# Recognizing a helix and loop on a TonB C-terminal domain

The surface covered by the binder ran from the end of one target helix, through a short loop, into the next helical turn, with several arginines along one flank. It belonged to a TonB C-terminal domain-containing protein from Devosia, and the binder was a helical miniprotein of 94 residues. All structures were computed, and every change in binding reflects a model's assessment of the predicted interface rather than a measurement.

Target sequence: MTRLAPLTALAIVALLSPGAEAQEVSQVELEAFVEQVKSCWTIAPADIGSGRSVKLRVALALDGAVTDASVIDPDKSEAAQRLATGAIRAVERCAPYSFSAESYDVWKTLEVDLQP

Starting binder: RIRRIRRRLRSLNRRDFLENRNLNQFELSKYVYYWVESRRGGGRRRAQRRALRRFRRRLSPEQQEEFEEFQDLLEEAYEELGEDFDEFYLELDD

Folding the sequences together gives this model.
Amino acid sequence: MTRLAPLTALAIVALLSPGAEAQEVSQVELEAFVEQVKSCWTIAPADIGSGRSVKLRVALALDGAVTDASVIDPDKSEAAQRLATGAIRAVERCAPYSFSAESYDVWKTLEVDLQP
Amino acid sequence: RIRRIRRRLRSLNRRDFLENRNLNQFELSKYVYYWVESRRGGGRRRAQRRALRRFRRRLSPEQQEEFEEFQDLLEEAYEELGEDFDEFYLELDD
């Protein structure tokens, strides 16, 4: 395999290691995370009907506190930036998040796609 | 005038207000979206009115008065701001 040594599982959902993923964050935990973020997410009326989504990278401490939150591949449009700004604020406001400590190496950095 | 409306709406949009009505910011945002769409006569008018009634039904009579004030203030802001309403609404969360 030629060129992709730097394709790390952290930047891309671990496409190569399904066995290591057996101890990953459960779908239920991910859904709970998304719902908790949404509970703090104020969204402009125009943006709810737009069909846009926001992809975020969120860094968490072991206690579930947010240590960093940023937008992945940000869209330059004003509407997309508005939606993303609100999503980052929501992630920070609704912290801390709850996950099993045993999978911390996975959820210490999350990449999530948030849809209004 | 709009500054007074903003201040009062922020007071009513506080976490305690939402939690006491079994609402969160996402649900409130969806309520406001449905409300705006119902004012514009969109194709989802019936579903929008149904969603609005569902939010109201969870409220005590006292809570309904505060929520009606919230709606009246939103209506005033919407009429005054037009296209700027979306940014105004987002600023309430600050």
């Amino acid at each position: 395999m030629t060129r992709l040594a730097p394709l790390t599982a952290l930047a891309i959902v671990a496409l190569l290691s399904p066995g290591a993923e057996a101890q990953e964050v459960s779908q239920v935990e991910l859904e709970a995370f998304v719902e908790q973020v949404k509970s703090c997410w104020t969204i402009a009326p125009a943006d709810i009907g737009s069909g846009r989504s926001v992809k975020l990278r969120v860094a968490l401490a072991l206690d579930g506190a947010v240590t960093d939150a940023s937008v992945i591949d940000p869209d330059k449009s004003e509407a997309a930036q508005r939606l993303a700004t609100g999503a980052i604020r929501a992630v920070e406001r609704c912290a801390p998040y709850s996950f099993s400590a045993e999978s911390y190496d996975v959820w210490k950095t999350l990449e999530v796609d948030l849809q209004p | 005038r709009i500054r007074r409306i903003r201040r009062r709406l922020r007071s009513l949009n506080r976490r305690d207000f939402l939690e006491n009505r079994n609402l969160n910011q996402f649900e409130l945002s969806k309520y406001v979206y449905y409300w705006v769409e119902s004012r514009r006569g969109g194709g989802r008018r019936r579903a929008q009115r149904r969603a609005l009634r569902r939010f109201r039904r969870r409220l005590s009579p006292e809570q309904q008065e505060e929520f009606e004030e919230f709606q009246d203030l939103l209506e005033e802001a919407y009429e005054e701001l037009g296209e700027d309403f979306d940014e105004f609404y987002l600023e309430l969360d600050d």

The binder's second and fifth helices faced the target's K38 to I48 stretch, and its acidic end lay against target R89 and R93. Each round applied substitutions to the parent sequence, the best design up to that point.

## 1. S29T, Y33H and Y89L

Computed binding went down sharply with S29T, Y33H and Y89L, leaving no reliable pose. Binder S29 had hydrogen-bonded to the target's I43 backbone, while the two tyrosines flanked target P45. Smaller side chains may have left that proline poorly covered, although the substitutions could not be judged separately.

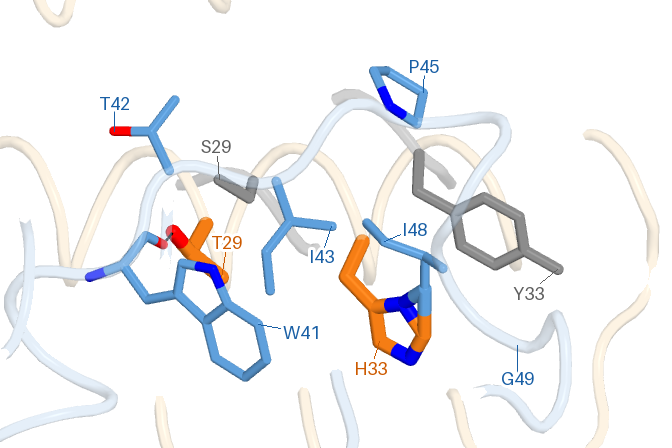
S29T and Y33H near target I43, P45 and I48, with old side chains gray, new ones orange and target residues blue. Each close-up shows one of several predicted models, with close polar atoms joined by dashes; the text follows the consensus of the predictions, so the two can differ.

## 2. S29Y, E66L and L90V

S29Y, E66L and L90V were strongly disfavored by the calculation, which could not place the binder confidently. Binder L90 had rested on target T42, I43, A44 and R82, whereas E66 had no stable contact. Valine may have been too short for that patch, or tyrosine too bulky for the serine's place against I43.

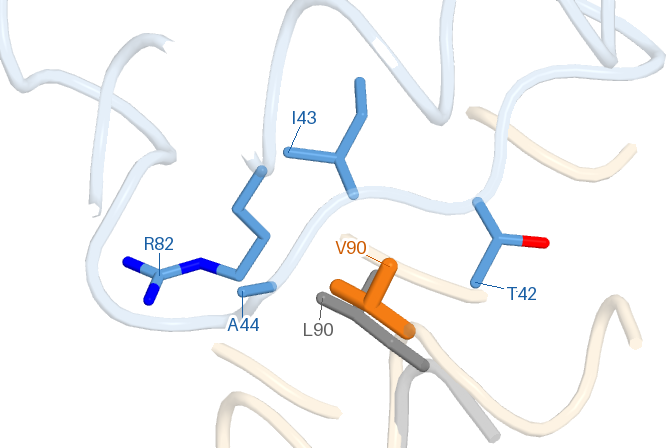
L90V beside target T42, I43, A44 and R82.

## 3. F26M, V36P, E87S and D93N

Predicted binding was greatly reduced by F26M, V36P, E87S and D93N, and the pose became uncertain. Binder F26 had lain against target K38, I43 and P116, and V36 against P45. Proline could have distorted the second helix, and neutral asparagine could not preserve the salt bridge from binder D93 to target R93.

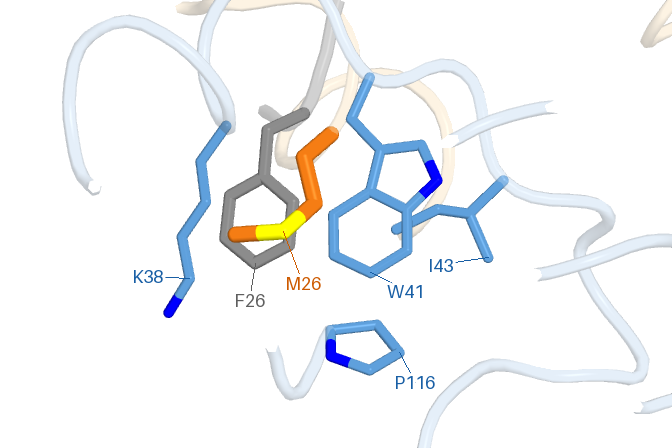
F26M with target K38, W41, I43 and P116.

## 4. R15K, F26M and Y33W

With R15K, F26M and Y33W, computed binding went down. Binder K15 no longer approached target R93, and M26 kept the phenylalanine's partners while adding W41 and backbone hydrogen bonds. Binder W33 retained target P45 and I48 and bonded to the P45 backbone, and binder K30 settled against I48. These apparent gains did not explain the decline.

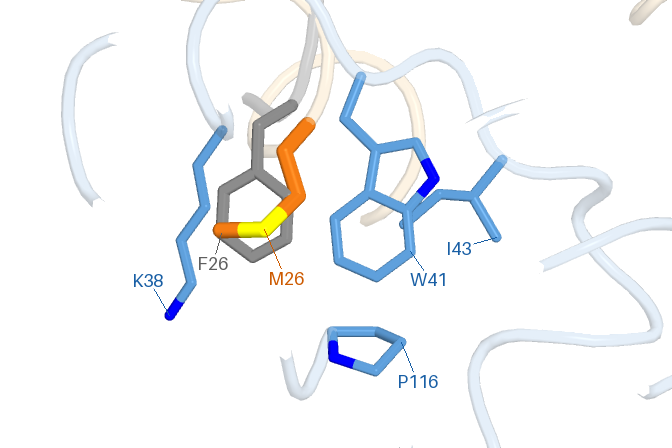
F26M among target K38, W41, I43 and P116.

## 5. N24M, F26Y, Y33D and Y89E

The calculation heavily disfavored N24M, F26Y, Y33D and Y89E and found no dependable binding mode. Binder N24 had touched target S39, but the more drastic change lay around target P45, where carboxylates replaced both tyrosines. Charged groups are costly to bury and were probably poor partners for the nonpolar proline ring.

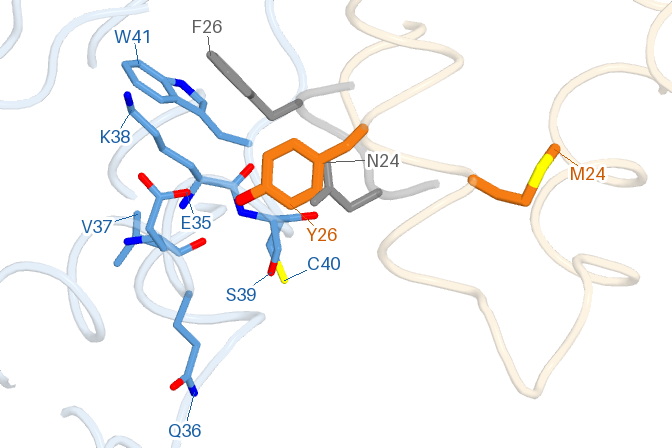
F26Y and N24M near target K38, S39 and C40, with the variant laid onto the earlier design's pose.

## 6. N24Y, Q25L, F26Y and D93Q

N24Y, Q25L, F26Y and D93Q lowered computed binding steeply, and no convincing pose remained. Binder Q25 and D93 had both hydrogen-bonded to target T42. Leucine has no polar side-chain group, and glutamine lacks the charge to pair with target R93, so this polar network may have come apart.

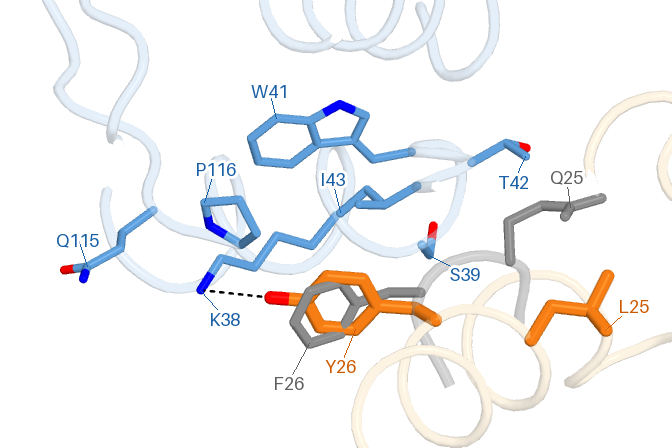
F26Y and Q25L near target K38, S39, T42 and I43.

## 7. Q25E, F26I, F85H and E87K

After Q25E, F26I, F85H and E87K, predicted binding was much reduced and the binder's placement was unresolved. Glutamate kept the shape of binder Q25 but lost its side-chain hydrogen-bond donor. Isoleucine offered less reach toward target I43 and P116, and histidine put a more polar ring against P45. Any of these could have contributed.

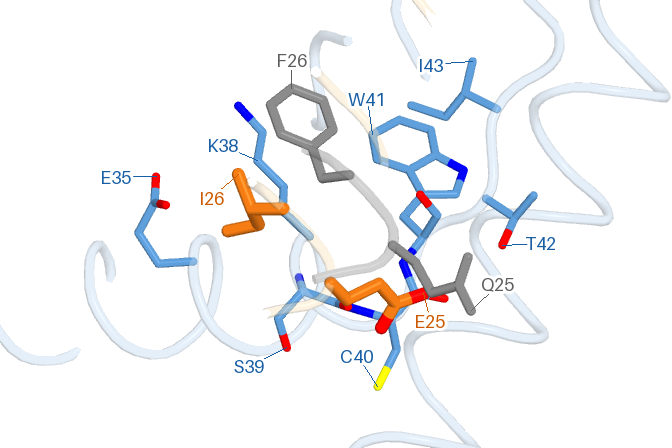
Q25E and F26I along target K38 to I43, with the variant overlaid on the earlier design's pose.

## 8. R15F

The single substitution R15F reduced predicted binding. Binder R15, in the first helix, had stood near the like-charged target R93, and phenylalanine made no lasting target contact. Removing an apparent repulsion was therefore not enough, and the contacts gave no reason for the loss.

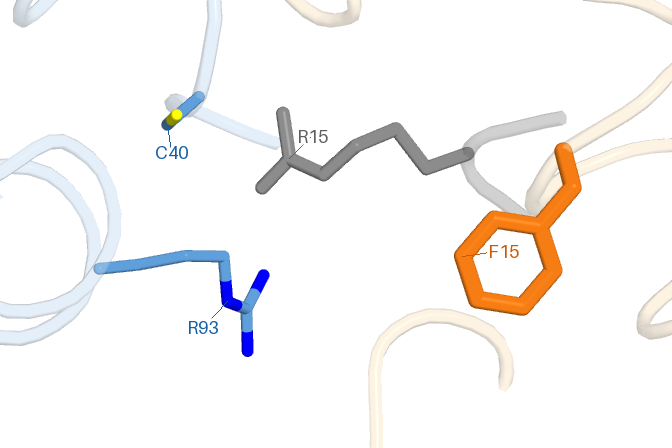
R15F with target C40 and R93.

## 9. F26Q, S29I and Y89L

Computed binding fell far below that of the parent sequence with F26Q, S29I and Y89L, and the pose was indeterminate. Isoleucine could not make the serine's hydrogen bond to the target's I43 backbone, and glutamine brought a polar amide to the nonpolar I43 side chain. This reversal of polarity plausibly mismatched both parts of that residue.

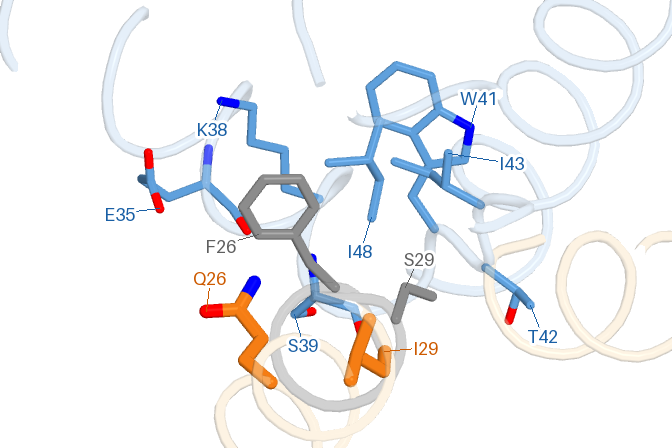
F26Q and S29I near target K38, I43 and I48, with the variant placed on the earlier design's pose.

## 10. R15N, S29V, Y33I and L90S

R15N, S29V, Y33I and L90S together cut predicted binding severely, yielding no trustworthy complex. The binder again lost the S29 hydroxyl, along with the ring that covered target P45 and I48. Serine also probably left unfilled the space that binder L90 had occupied between the target loop and R82.

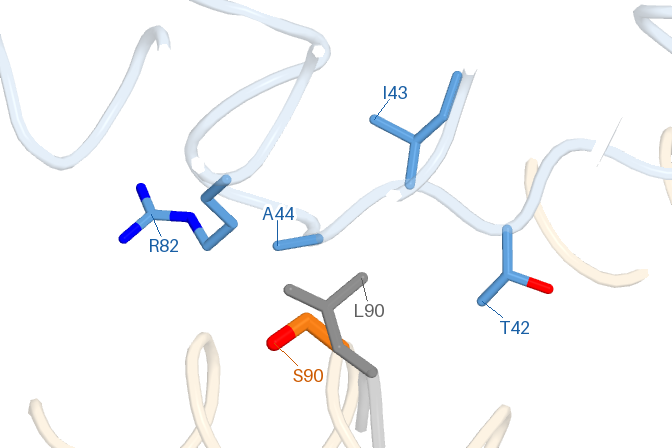
L90S by target T42, I43, A44 and R82, with the variant laid onto the earlier design's pose.

## 11. V32N, V36A and L90P

For V32N, V36A and L90P, computed binding went down markedly and the model settled on no clear pose. Binder V36 had leaned on target P45, which V32 only grazed, and both replacements offered less nonpolar surface. Proline, lacking a backbone NH, may also have bent the fifth helix where it met the target loop.

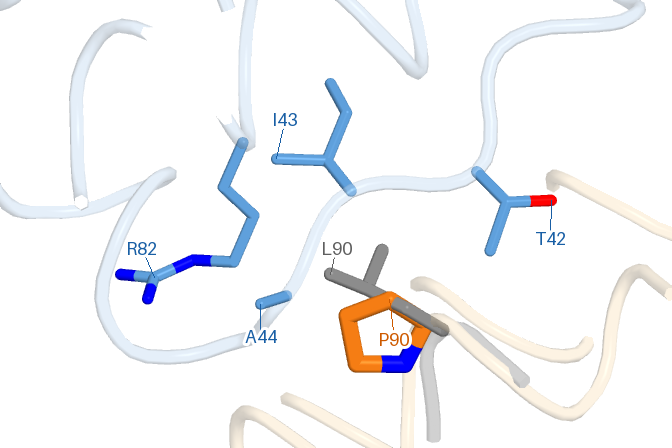
L90P near target T42, I43, A44 and R82, with the variant superimposed on the earlier design's pose.

## 12. W35M

Predicted binding was improved by W35M. Neither side chain at this position in the second helix made steady contact with the target. Elsewhere, binder D86 gained contact with target P45 and binder Y89 lost it, suggesting that the smaller, more flexible methionine let the helices settle differently. The variant became the parent sequence.

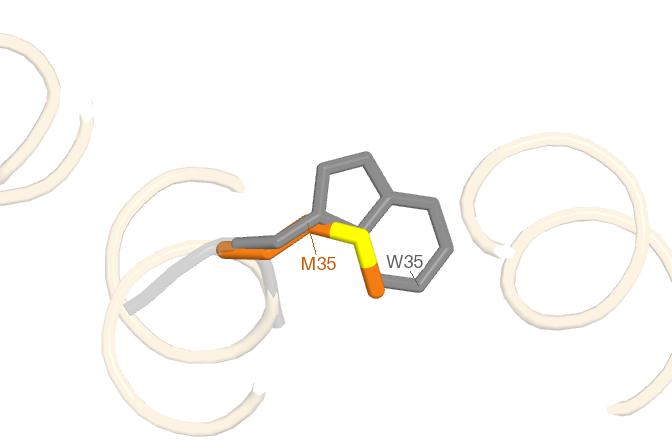
W35M, with no target residue close enough to be drawn.

## 13. D86K, L90K and D93E

D86K, L90K and D93E were deeply disfavored in the calculation, with no credible pose. Binder D86 had hydrogen-bonded to the target's A46 backbone, and L90 had touched target R82. The lysines brought positive charge toward an arginine-rich flank, a likely source of repulsion. Glutamate kept the charge of binder D93 but may have overshot target T42.

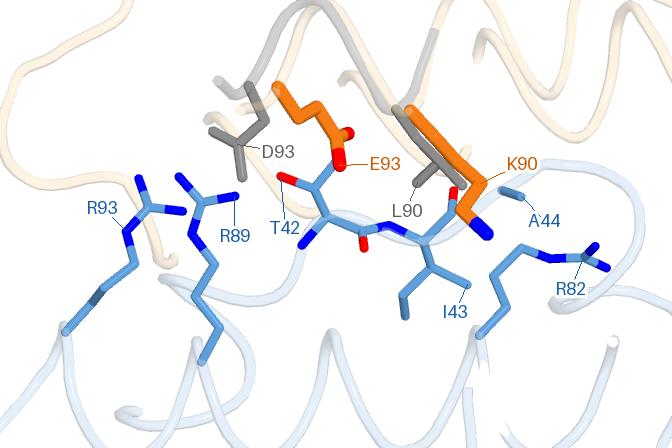
D93E and L90K near target T42, R82, R89 and R93, with the variant overlaid on the earlier design's pose.

## 14. N24Q, Q25P, D86I and Y89D

A large drop in computed binding followed N24Q, Q25P, D86I and Y89D, and the binder had no well-defined position. Proline removed the backbone NH of binder Q25, whose main chain had bonded to that of target S39. Isoleucine could not replace the D86 bond to target A46, and aspartate removed the ring beside target T42.

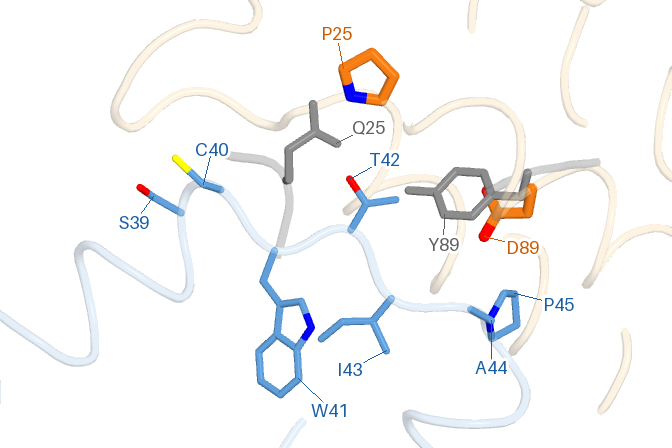
Q25P and Y89D along target S39 to P45, with the variant laid onto the earlier design's pose.

## 15. F26L, Y33F, V36G and D86I

F26L, Y33F, V36G and D86I left predicted binding far lower and the pose in doubt. The first two were chemically conservative. Glycine, however, removed the binder's V36 side chain from target P45 and tends to loosen helices, while isoleucine again eliminated the side-chain hydrogen bond to target A46. Their separate costs remained unknown.

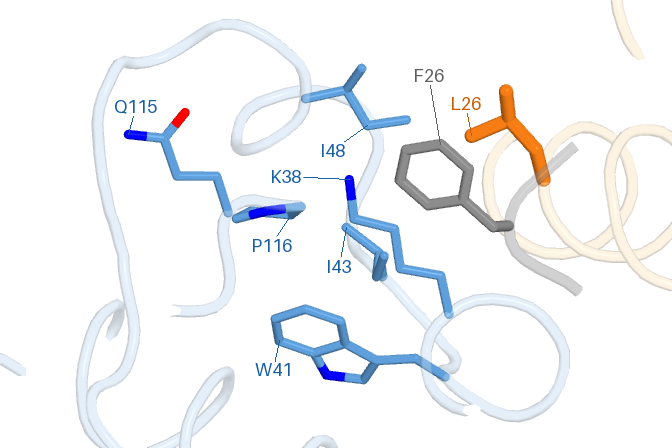
F26L near target K38, I43, I48 and P116.

## 16. N13I, Q25H and Y89W

Computed binding went up with N13I, Q25H and Y89W. Binder H25 preserved the glutamine's hydrogen bonds to target S39 and T42 and additionally reached target R93. Binder W89 stayed against T42 and gained a hydrogen bond to the I43 backbone, presumably through its indole NH. Binder V32 closed onto target P45, while position 13 stayed clear of the interface.

Rings that combine packing with hydrogen bonding seemed to suit this loop's exposed polar groups, though neither was tested alone. All three substitutions entered the parent sequence.

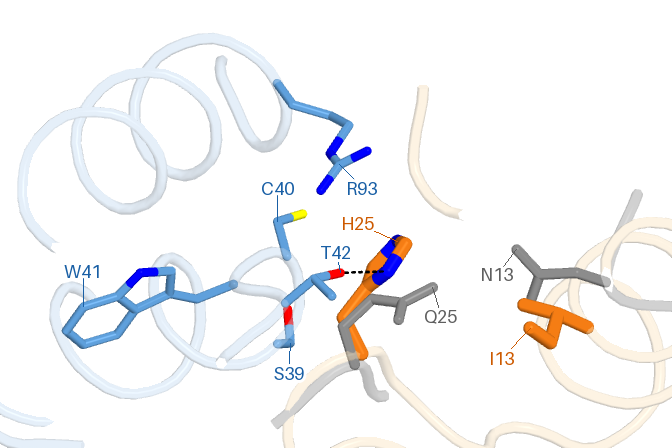
Q25H and N13I with target S39, C40, W41, T42 and R93.

## 17. F26Y, K30V, A47E and A51L

The calculation favored F26Y, K30V, A47E and A51L, and all four were carried forward. Binder Y26 met target K38, I43 and P116 as phenylalanine had, and V30, like the lysine, only brushed I48. Positions 47 and 51, in the third helix, made no stable target contact. The contacts thus left the gain unexplained, but F26Y, present in rounds 5 and 6, was evidently tolerable in this setting.

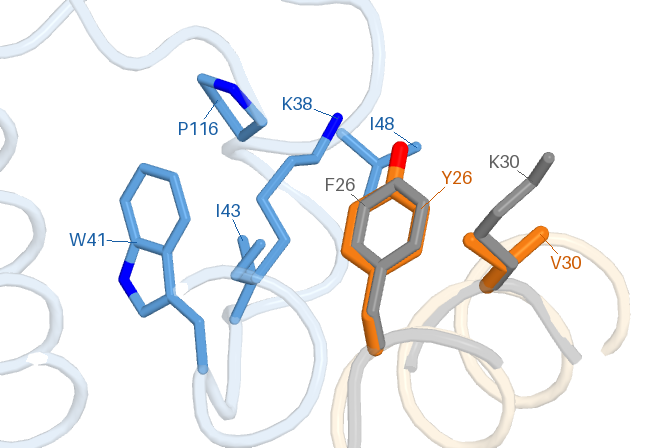
F26Y and K30V near target K38, I43, I48 and P116.

## 18. Y26P

Y26P alone greatly reduced predicted binding. Binder P26 touched target K38 and S39 but no longer reached I43 or P116, and the backbone of binder D93 lost its hydrogen bond to target R89. The small, rigid proline probably could not span the patch that tyrosine had covered, and may have shifted the binder. The parent sequence was kept.

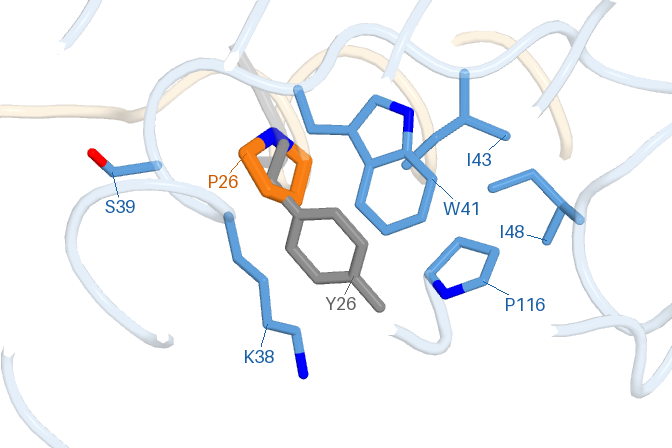
Y26P with target K38, S39, I43 and P116.

## What the target asked of a binder

The best design came from round 17 and carried N13I, Q25H, F26Y, K30V, W35M, A47E, A51L and Y89W. Its interface was confidently modelled, and its predicted binding was far better than at the start.

Final binder: RIRRIRRRLRSLIRRDFLENRNLNHYELSVYVYYMVESRRGGGRRREQRRLLRRFRRRLSPEQQEEFEEFQDLLEEAYEELGEDFDEFWLELDD

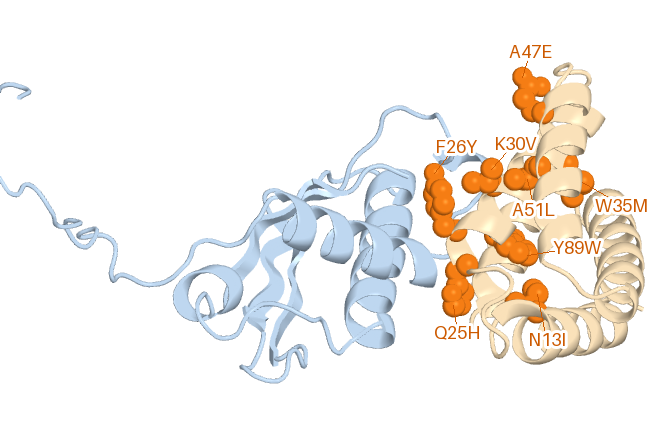
The whole final complex, with the target pale blue, the binder pale orange and side chains that differ from the start as orange spheres.

The predictions favored a binder that met the target loop's backbone with hydrogen bonds and covered its nonpolar side chains. In the second helix, this meant histidine at 25 against target S39 to W41, an aromatic ring at 26 spanning K38, I43 and P116, and a small serine at 29 bonding to I43. Binder V32, Y33, V36 and F85 surrounded target P45.

In the fifth helix, the favored design placed aspartate at 86 by the target's A46 backbone, tryptophan at 89 by T42 and I43, and leucine at 90 between the loop and R82. Binder D93 and D94 supplied negative charge for target R89 and R93. Methionine at binder position 35 helped without steadily touching the target.

The calculation disfavored proline at 26 and phenylalanine at 15 as single substitutions. It also disfavored combinations that put proline in the contact helices, replaced S29, thinned the cover around target P45, removed the binder's interface aspartates or brought lysines toward the arginines. Because those substitutions came in groups, they marked likely risks rather than firm rules for individual positions.